# Shaping a nanobody against a CRM domain

A phenylalanine sits on a helix of this CRM domain-containing protein from a Gammaproteobacteria bacterium, with a methionine and a lysine about a turn away on either side. Two loops and part of a second helix complete the site considered here.

Target sequence, possibly one domain of the protein: MHLSNADKKRFRTIGHKLNPVVIIAQKGLTENIRKEIERALTKQEVIKIKLITCSREDKKAMTEFICGKFGAQCIQSIGHMILLYRSSQKAEPRSS

Starting nanobody: QVQLQESGGGLVQAGGSLRLSCVASGRISSSAMDVWFRQAPGKERKFVAAIQGNSISYAESVKGRFTISRDNAKNTVHLQMNSLKPEDTAVYYCHSINFPRSLPYWGKGTQVTVSS

Backbone model:
């Protein structure tokens, strides 16, 4: 399901109060971090992740990588934080 | 220091294929994330594909047509581009994000031009 601009604004307001579920730093996107992101997205449609990178382009690259990997949409990117959305109504099929 | 060198660009007709390579001239951490970006004239650089370990991600616009792979023995990342469209015309850049030190490495780019 696609988010409308109004839905994005609403979720950004909710997300402002969230604590990051993971911090991606020196070791990158480790196996444990991947599992935790999946668990968090299974429980909540909106999660916050802290990305510690050395450039805007690195943050953009990591954000796009995460979104593609988890079937999520980045709805906000400010400072070291990103807000991800994934609909709970649509499960990503493992086997097709 | 690590240098990245892209190759494999060129002129190709729509529907054709190209294979880009990115060779690193030094050691890159096994945990590094290797990324292909592209930049069309007058536009910002856009994500194309990334690989980190066994995890791979693609931009929606290239899914099913492009394949990223890594040859660790040769310290090389490849981008196989099939079913090319004029919209794929851009300079393609190889980029590596070297965790844990967070030192970014960029290549100089290779031009891909897809004619109709």
């Amino acid at each position: 399901m696609h988010l409308s601009n109004a839905d994005k604004k609403r979720f950004r307001t909710i997300g402002h109060k969230l604590n990051p579920v993971v911090i991606i730093a020196q070791k990158g996107l480790t196996e444990n971090i991947r599992k935790e992101i999946e668990r968090a997205l299974t429980k909540q449609e909106v999660i916050k992740i802290k990305l510690i990178t050395c450039s805007r382009e690195d943050k953009k690259a990591m954000t796009e990588f995460i979104c593609g990997k988890f079937g999520a949409q980045c709805i906000q990117s400010i400072g070291h934080m990103i807000l991800l959305y994934r609909s709970s109504q649509k499960a990503e099929p493992r086997s097709s | 220091q690590v240098q990245l060198q892209e190759s494999g660009g060129g002129l190709v007709q729509a529907g054709g294929s190209l294979r880009l390579s990115c060779v690193a001239s030094g050691r890159i951490s096994s945990s590094a994330m290797d990324v292909w970006f592209r930049q069309a004239p007058g536009k910002e650089r856009k994500f194309v594909a990334a690989i980190q370990g066994n995890s791979i991600s693609y931009a929606e616009s290239v899914k099913g047509r492009f394949t990223i792979s890594r040859d660790n023995a040769k310290n090389t990342v490849h981008l196989q581009m099939n079913s090319l469209k004029p919209e794929d015309t851009a300079v393609y850049y190889c980029h590596s994000i070297n965790f844990p030190r967070s030192l970014p490495y960029w290549g100089k780019g290779t031009q891909v031009t897809v004619s109709s």

Every structure and every effect on binding described here is a computational prediction, not a measurement. Residues are numbered sequentially along each chain, without an antibody numbering scheme. Mutations are always in the nanobody, and each design is built from and compared with the current lead, the best design so far. The starting nanobody, which the model cannot place reliably on the target, is the first lead.

## 1. Positions 53 and 99

With tyrosine in place of Gly53 in CDR2 and tryptophan in place of Phe99 in CDR3, the nanobody is more likely to bind, by the model. A defined pose appears. Tyr53 lies against target Lys27, Leu29 and Thr30 and hydrogen-bonds to the Lys27 backbone, while Trp99 covers target Ala25, Gln26, Ile52, Thr53 and Met62. Broad rings plausibly suit these loops, though neither mutation can be credited alone. Both carry forward.

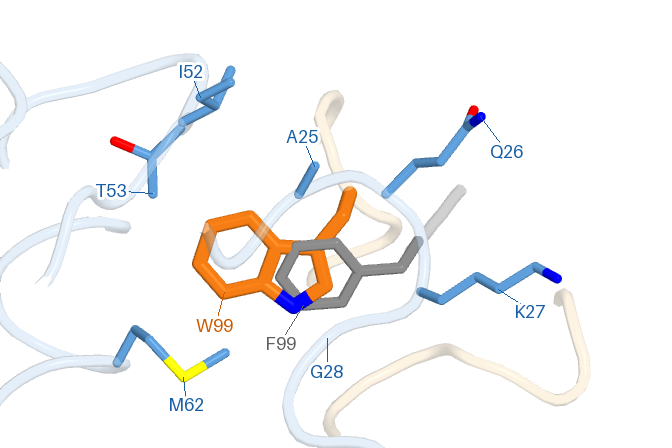
Tryptophan in place of Phe99 near target Gln26, Thr53 and Met62, with the old side chain gray, the new one orange and target residues blue. Only one of the repeated predictions is pictured each time, with dashes for its possible hydrogen bonds; some don't hold up in repeat predictions, and the text doesn't count them.

## 2. Positions 52, 53 and 97

This design has threonine in place of Gln52, serine in place of Tyr53 and glutamate in place of Ile97. The modelled interface deteriorates sharply, and no reliable pose remains. In the lead, Gln52 touches target Gly28 and Phe65 and hydrogen-bonds to the Leu29 backbone. The shorter residues at 52 and 53 may fall short of that loop, and Glu97 could be repelled by target Asp58, which Ile97 touches. The lead stands.

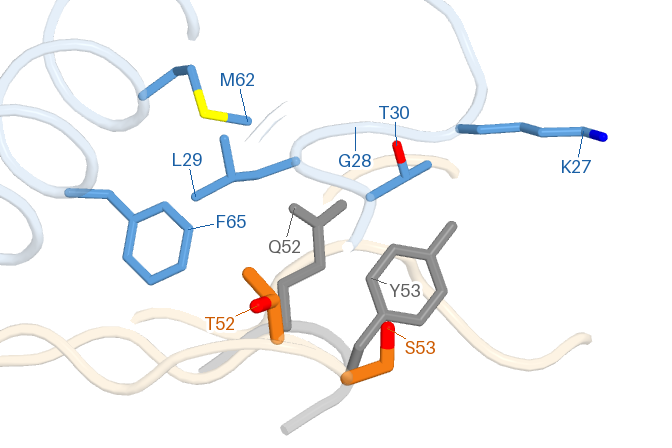
Threonine in place of Gln52 and serine in place of Tyr53, laid onto the earlier pose near target Lys27, Leu29 and Phe65.

## 3. Position 53

Isoleucine in place of Tyr53 is expected to reduce affinity. This single mutation leaves the pose uncertain, so Tyr53 stays. Hydrophobic bulk alone seems insufficient: isoleucine has neither a flat ring nor a hydroxyl to offer the target's Lys27 backbone.

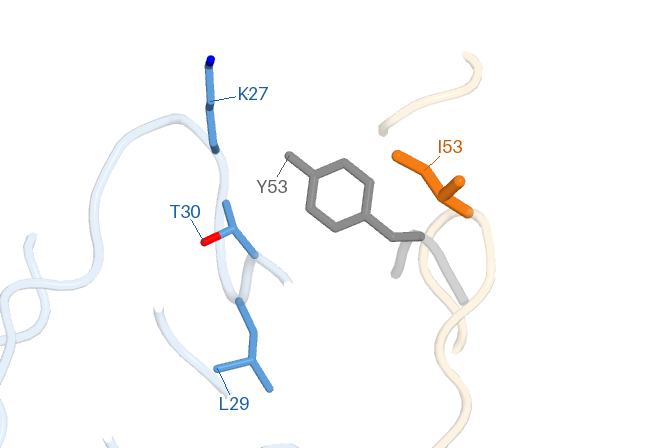
Isoleucine in place of Tyr53, with target Lys27, Leu29 and Thr30.

## 4. Positions 50, 55 and 57

Leucine in place of Ala50, threonine in place of Ser55 and arginine in place of Ser57 make the nanobody less likely to bind, by the model. It finds no settled placement, and the mutations are dropped. All three original CDR2 residues touch target Phe65; Ser57 also hydrogen-bonds to its backbone, and Ser55 reaches target Lys69. Crowding, or arginine's positive charge near that lysine, could be responsible.

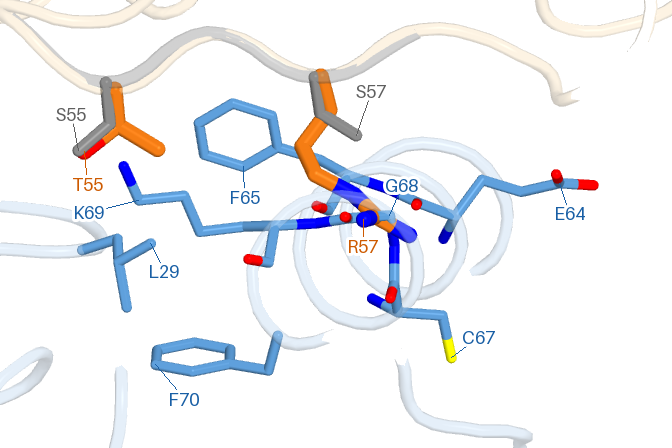
Arginine in place of Ser57 and threonine in place of Ser55, laid onto the earlier pose near target Phe65 and Lys69.

## 5. Position 55

With isoleucine in place of Ser55, the modelled interface improves. Serine reaches only target Phe65 and Lys69; isoleucine keeps both and adds Leu29 and Arg34. Its branched hydrocarbon probably fills the space between the leucine, the ring and the stems of the two basic residues. Although nanobody Ser31 loses contact with target Lys27, this becomes the current lead.

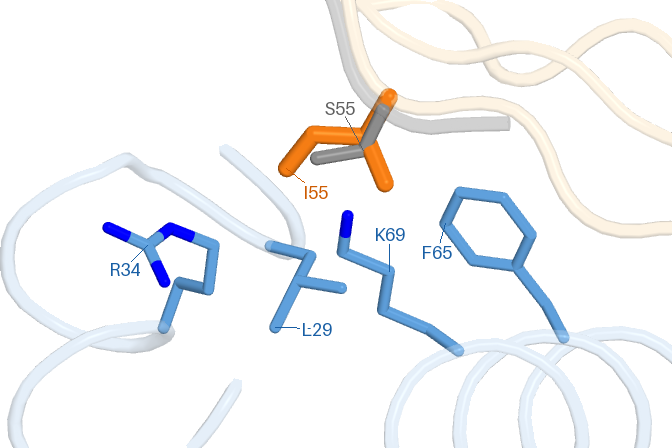
Isoleucine in place of Ser55, with target Leu29, Arg34, Phe65 and Lys69.

## 6. Positions 55 and 57

Leucine in place of Ile55, together with leucine in place of Ser57, is expected to reduce affinity. Leu55 misses target Lys69. Leu57 touches target Phe65, Gly68 and Lys69 but gives up serine's hydrogen bond to the Phe65 backbone. New hydrogen bonds from nanobody Ser31 and Ile56 evidently do not compensate, and the lead is unchanged.

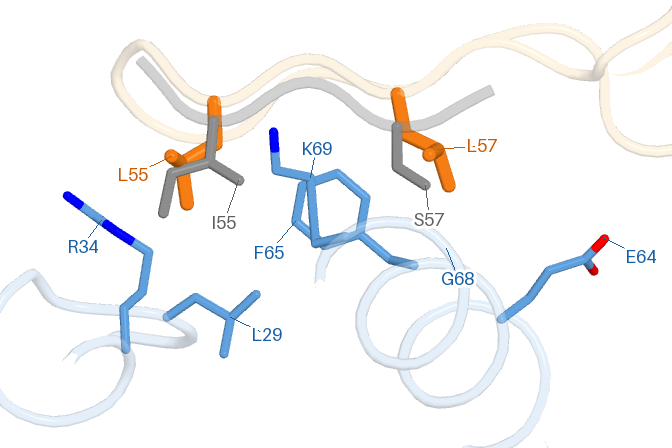
Leucine in place of both Ile55 and Ser57, near target Arg34, Phe65 and Lys69.

## 7. Positions 33 and 57

Next come serine in place of Met33, in CDR1, and asparagine in place of Ser57. By the model, binding is far less likely, and the pose becomes unreliable. Met33 lies over target Ala61, Met62 and Phe65, a nonpolar patch that serine would probably leave uncovered. Asn57 may also disturb the hydrogen bond to the Phe65 backbone. Neither is kept.

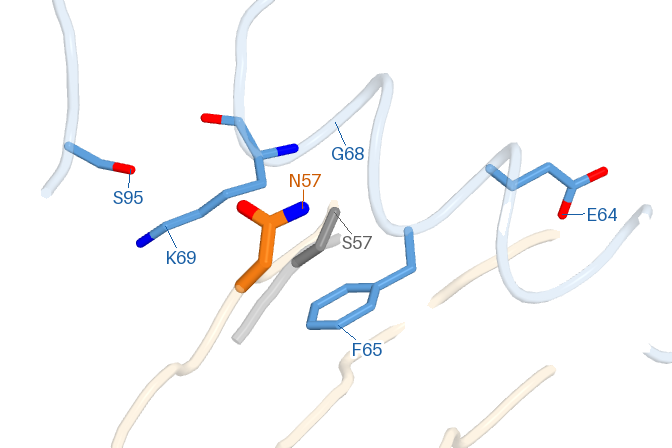
Asparagine in place of Ser57, near target Glu64, Phe65 and Lys69.

## 8. Positions 31 and 50

Given arginine in place of Ser31 and aspartate in place of Ala50, the modelled interface deteriorates. The nanobody adopts a different pose, in which Asp50 forms salt bridges with target Arg34 and Lys69 instead of touching Phe65. Arg31 finds no lasting partner, where serine grazed target Gln26. A charge may be unwelcome against the Phe65 ring, and the lead holds.

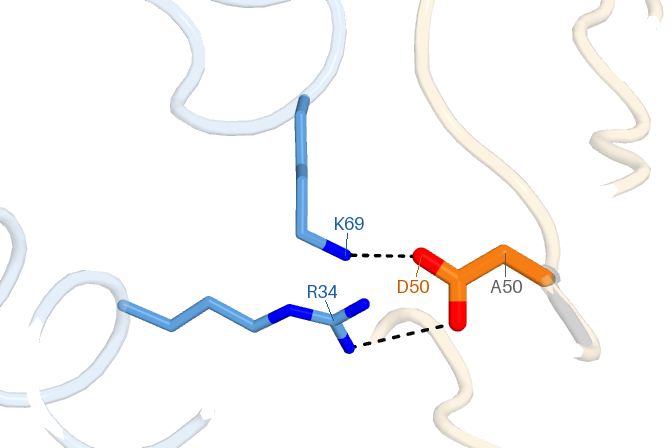
Aspartate in place of Ala50, with target Arg34 and Lys69 and the old binder laid onto the new pose.

## 9. Positions 33, 53 and 100

This design puts leucine in place of Met33, phenylalanine in place of Tyr53 and alanine in place of Pro100. It is expected to reduce affinity and is set aside. Leu33 keeps target Met62 and Phe65 but loses Ala61, and Ala100 loses proline's contact with target Gln26. Phe53 holds none of tyrosine's contacts steadily, suggesting that the hydroxyl secures the ring against the loop.

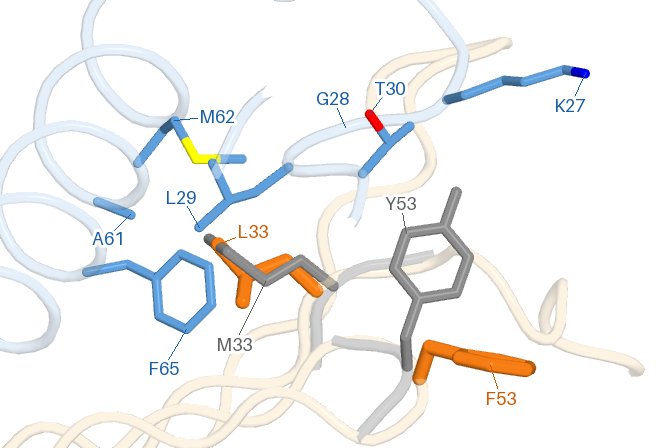
Leucine in place of Met33 and phenylalanine in place of Tyr53, near target Lys27, Leu29, Met62 and Phe65.

## 10. Positions 56 and 57

Threonine in place of Ile56 and aspartate in place of Ser57 are expected to enhance affinity. Position 56, already peripheral, now makes no stable contact. Asp57 stays against target Phe65 and trades serine's hydrogen bond for salt bridges with target Arg34 and Lys69, a natural match of charges. The pose shifts: nanobody Arg45 pairs with target Glu64, while nanobody Gln52 leaves target Gly28. Both mutations enter the lead.

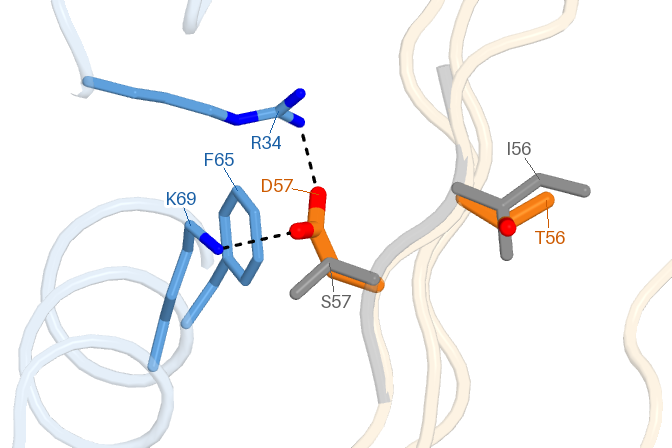
Aspartate in place of Ser57 and threonine in place of Ile56, with target Arg34, Phe65 and Lys69 and the old binder laid onto the new pose.

## 11. Positions 33, 57 and 100

With leucine in place of Met33, glycine in place of Asp57 and alanine in place of Pro100, binding is more likely, by the model. Leu33 preserves contact with target Met62 and Phe65, and Ala100 loses only a glancing touch on target Cys54. Gly57 surrenders both salt bridges, so they are evidently dispensable. In the shifted pose, nanobody Gln52 regains target Gly28 and its hydrogen bond to the Leu29 backbone, which may explain the gain.

All three carry forward. Since Leu33 and Ala100 are tolerated here, Phe53 becomes the likeliest cause of the setback in design 9.

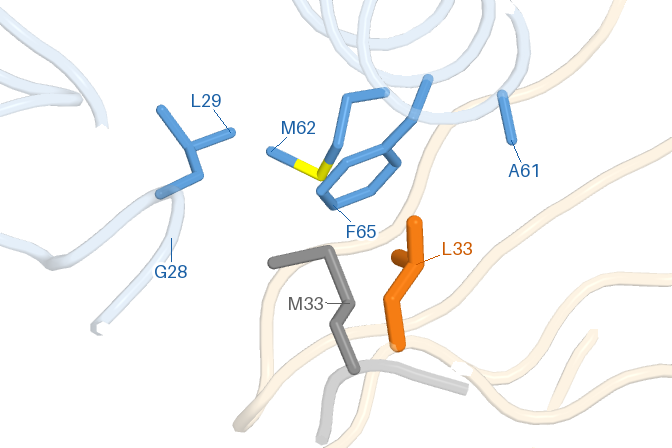
Leucine in place of Met33, near target Ala61, Met62 and Phe65.

## 12. Positions 55, 57 and 99

Leucine in place of Ile55, serine in place of Gly57 and leucine in place of Trp99 are expected to reduce affinity greatly. Leu55 loses target Phe65 and Lys69, and Leu99 loses target Thr53 and Met62, keeping only Gln26. Ser57 adds hydrogen bonds to the target backbone at Phe65 and Lys69, but these apparently cannot replace the lost packing. The lead stays.

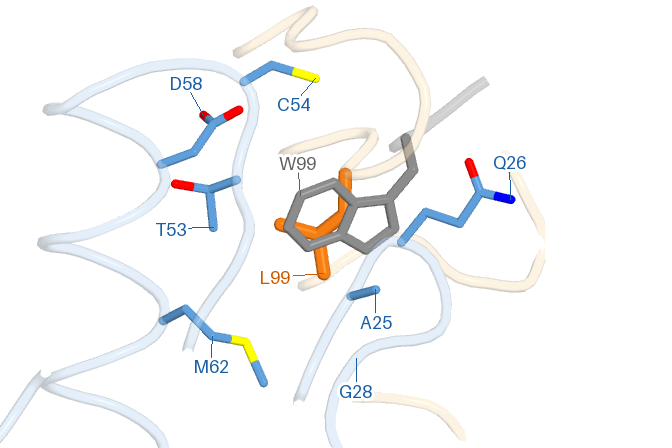
Leucine in place of Trp99, near target Gln26, Thr53 and Met62.

## 13. Positions 33 and 56

With glutamine in place of Leu33 and proline in place of Thr56, the modelled interface deteriorates severely. Gln33 still meets target Met62 and Phe65, but brings a polar amide to a nonpolar patch. Pro56 hardly reaches the target, yet may distort CDR2, since its neighbour Ile55 loses target Leu29 and Phe65. Both are discarded.

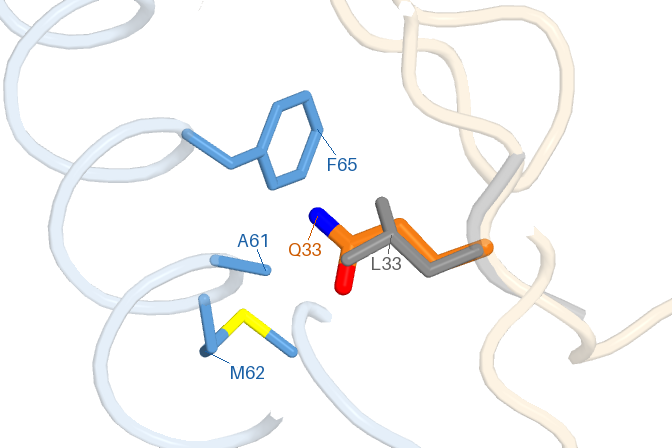
Glutamine in place of Leu33, with target Ala61, Met62 and Phe65.

## 14. Positions 53 and 97

Methionine in place of Tyr53 and histidine in place of Ile97 leave the nanobody much less likely to bind, by the model. No dependable pose emerges, and the lead is retained. Methionine is unlikely to reproduce tyrosine's hydrogen bond to the target's Lys27 backbone, and histidine may fit poorly where Ile97 rests against target Asp58.

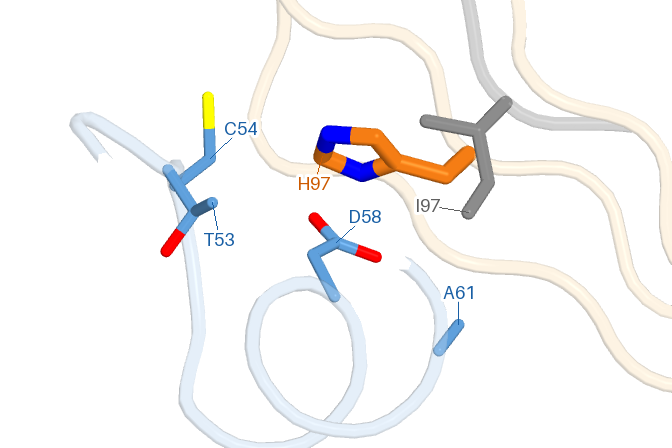
Histidine in place of Ile97, near target Cys54, Asp58 and Ala61.

## 15. Positions 34 and 99

With methionine in place of Asp34 and phenylalanine in place of Trp99, the modelled interface improves. Phe99 keeps tryptophan's contacts with target Gln26, Thr53 and Met62 and adds Gly28, so the smaller ring seems sufficient. Position 34 has no stable target contact before or after, so any contribution is presumably indirect. This is the new lead. Its return to the original Phe99 suggests that Tyr53 drove the gain in design 1.

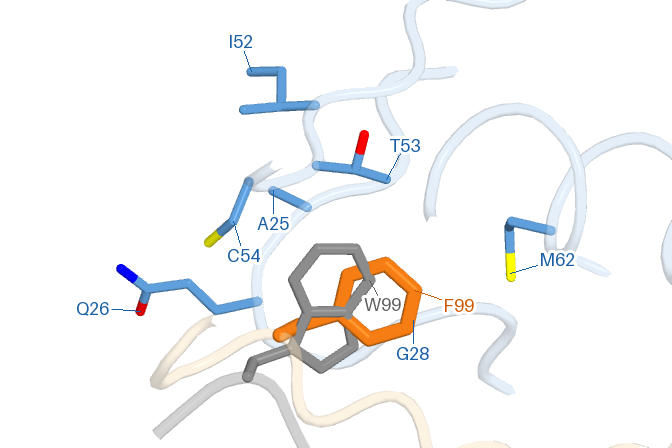
Phenylalanine in place of Trp99, near target Gln26, Gly28, Thr53 and Met62.

## 16. Positions 55 and 99

Lysine in place of Ile55 and glycine in place of Phe99 are expected to reduce affinity steeply. Lys55 gains a salt bridge with target Glu31, but abandons Leu29 and Phe65 and sits beside the like charges of Arg34 and Lys69. Gly99, having no side chain, only skims the target loops and loses target Met62. The removal of two hydrophobic supports probably accounts for the drop, and the design does not replace the lead.

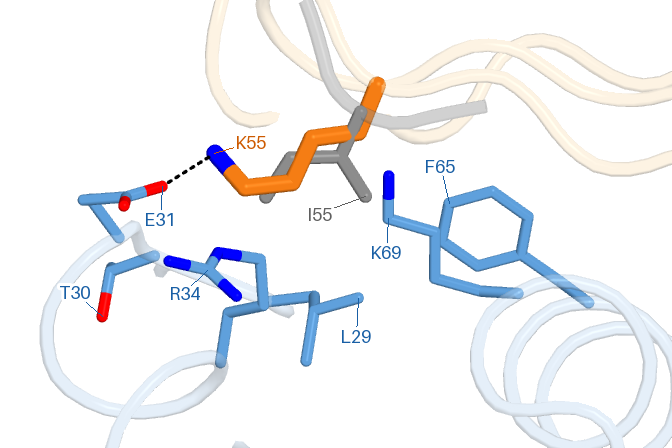
Lysine in place of Ile55, near target Leu29, Glu31, Arg34, Phe65 and Lys69.

## 17. Position 54

With aspartate in place of Asn54, binding becomes far less likely, by the model. Neither residue holds a steady target contact, so direct contacts do not explain this. However, nanobody Tyr53 loses target Leu29 and Thr30, and Phe99 loses target Gly28. Asn54 may help shape CDR2, and it stays.

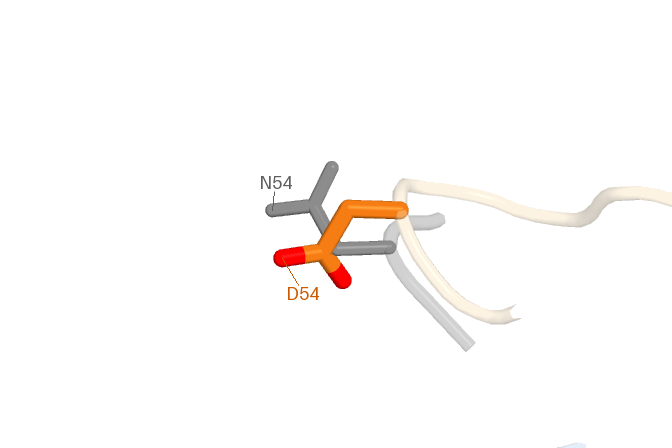
Aspartate in place of Asn54, with no target residue close enough to draw.

## 18. Position 103

Valine in place of Leu103 leaves the modelled interface essentially unchanged. Neither side chain at this CDR3 position engages the target steadily, and the lead keeps leucine.

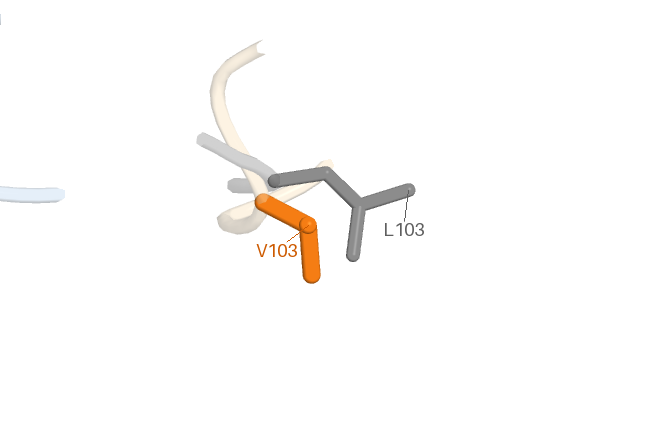
Valine in place of Leu103, with no target residue near enough to show.

## The resulting nanobody

Design 15 is the best overall: QVQLQESGGGLVQAGGSLRLSCVASGRISSSALMVWFRQAPGKERKFVAAIQYNITGYAESVKGRFTISRDNAKNTVHLQMNSLKPEDTAVYYCHSINFARSLPYWGKGTQVTVSS

It differs from the start by Leu33, Met34, Tyr53, Ile55, Thr56, Gly57 and Ala100. By the model it is far more likely to bind, and its interface is predicted with confidence.

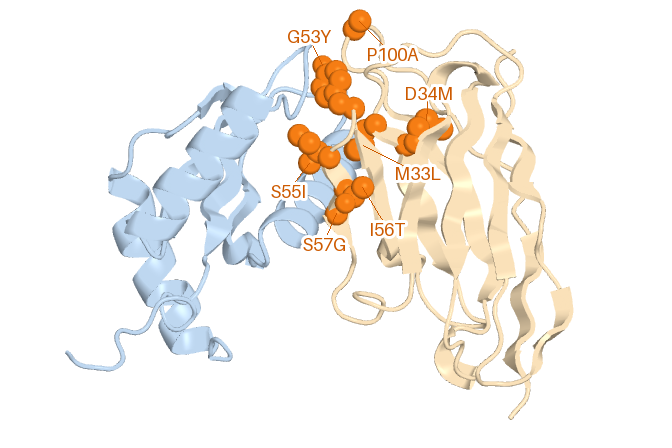
The whole final complex, with the target pale blue, the binder pale orange and side chains that differ from the start as orange spheres.

## What this target wants

The predictions favor nonpolar cover around target Phe65. Nanobody Leu33, Phe47, Ala50 and Ile55 surround it, with Leu33 also reaching target Met62 and Ile55 spanning to target Leu29, Arg34 and Lys69. Position 33 appears to want leucine or methionine, position 50 a small uncharged residue, and position 55 isoleucine.

Along the target loop from Lys27 to Thr30, the model favors side chains that both pack against it and hydrogen-bond to its backbone, as nanobody Gln52 and Tyr53 do. Every design that replaces that tyrosine fares worse. In CDR3, the predictions favor an aromatic ring at 99, against target Gln26, Thr53 and Met62, and keeping Ile97 beside target Asp58. At nanobody position 57, glycine appears to serve well.

The model argues against polar residues at 33, proline at 56, losing the ring at 99 and aspartate at 54, though only the last is tested alone. Above all, it disfavors giving up nonpolar packing on target Phe65 and Met62 for a new salt bridge or hydrogen bond.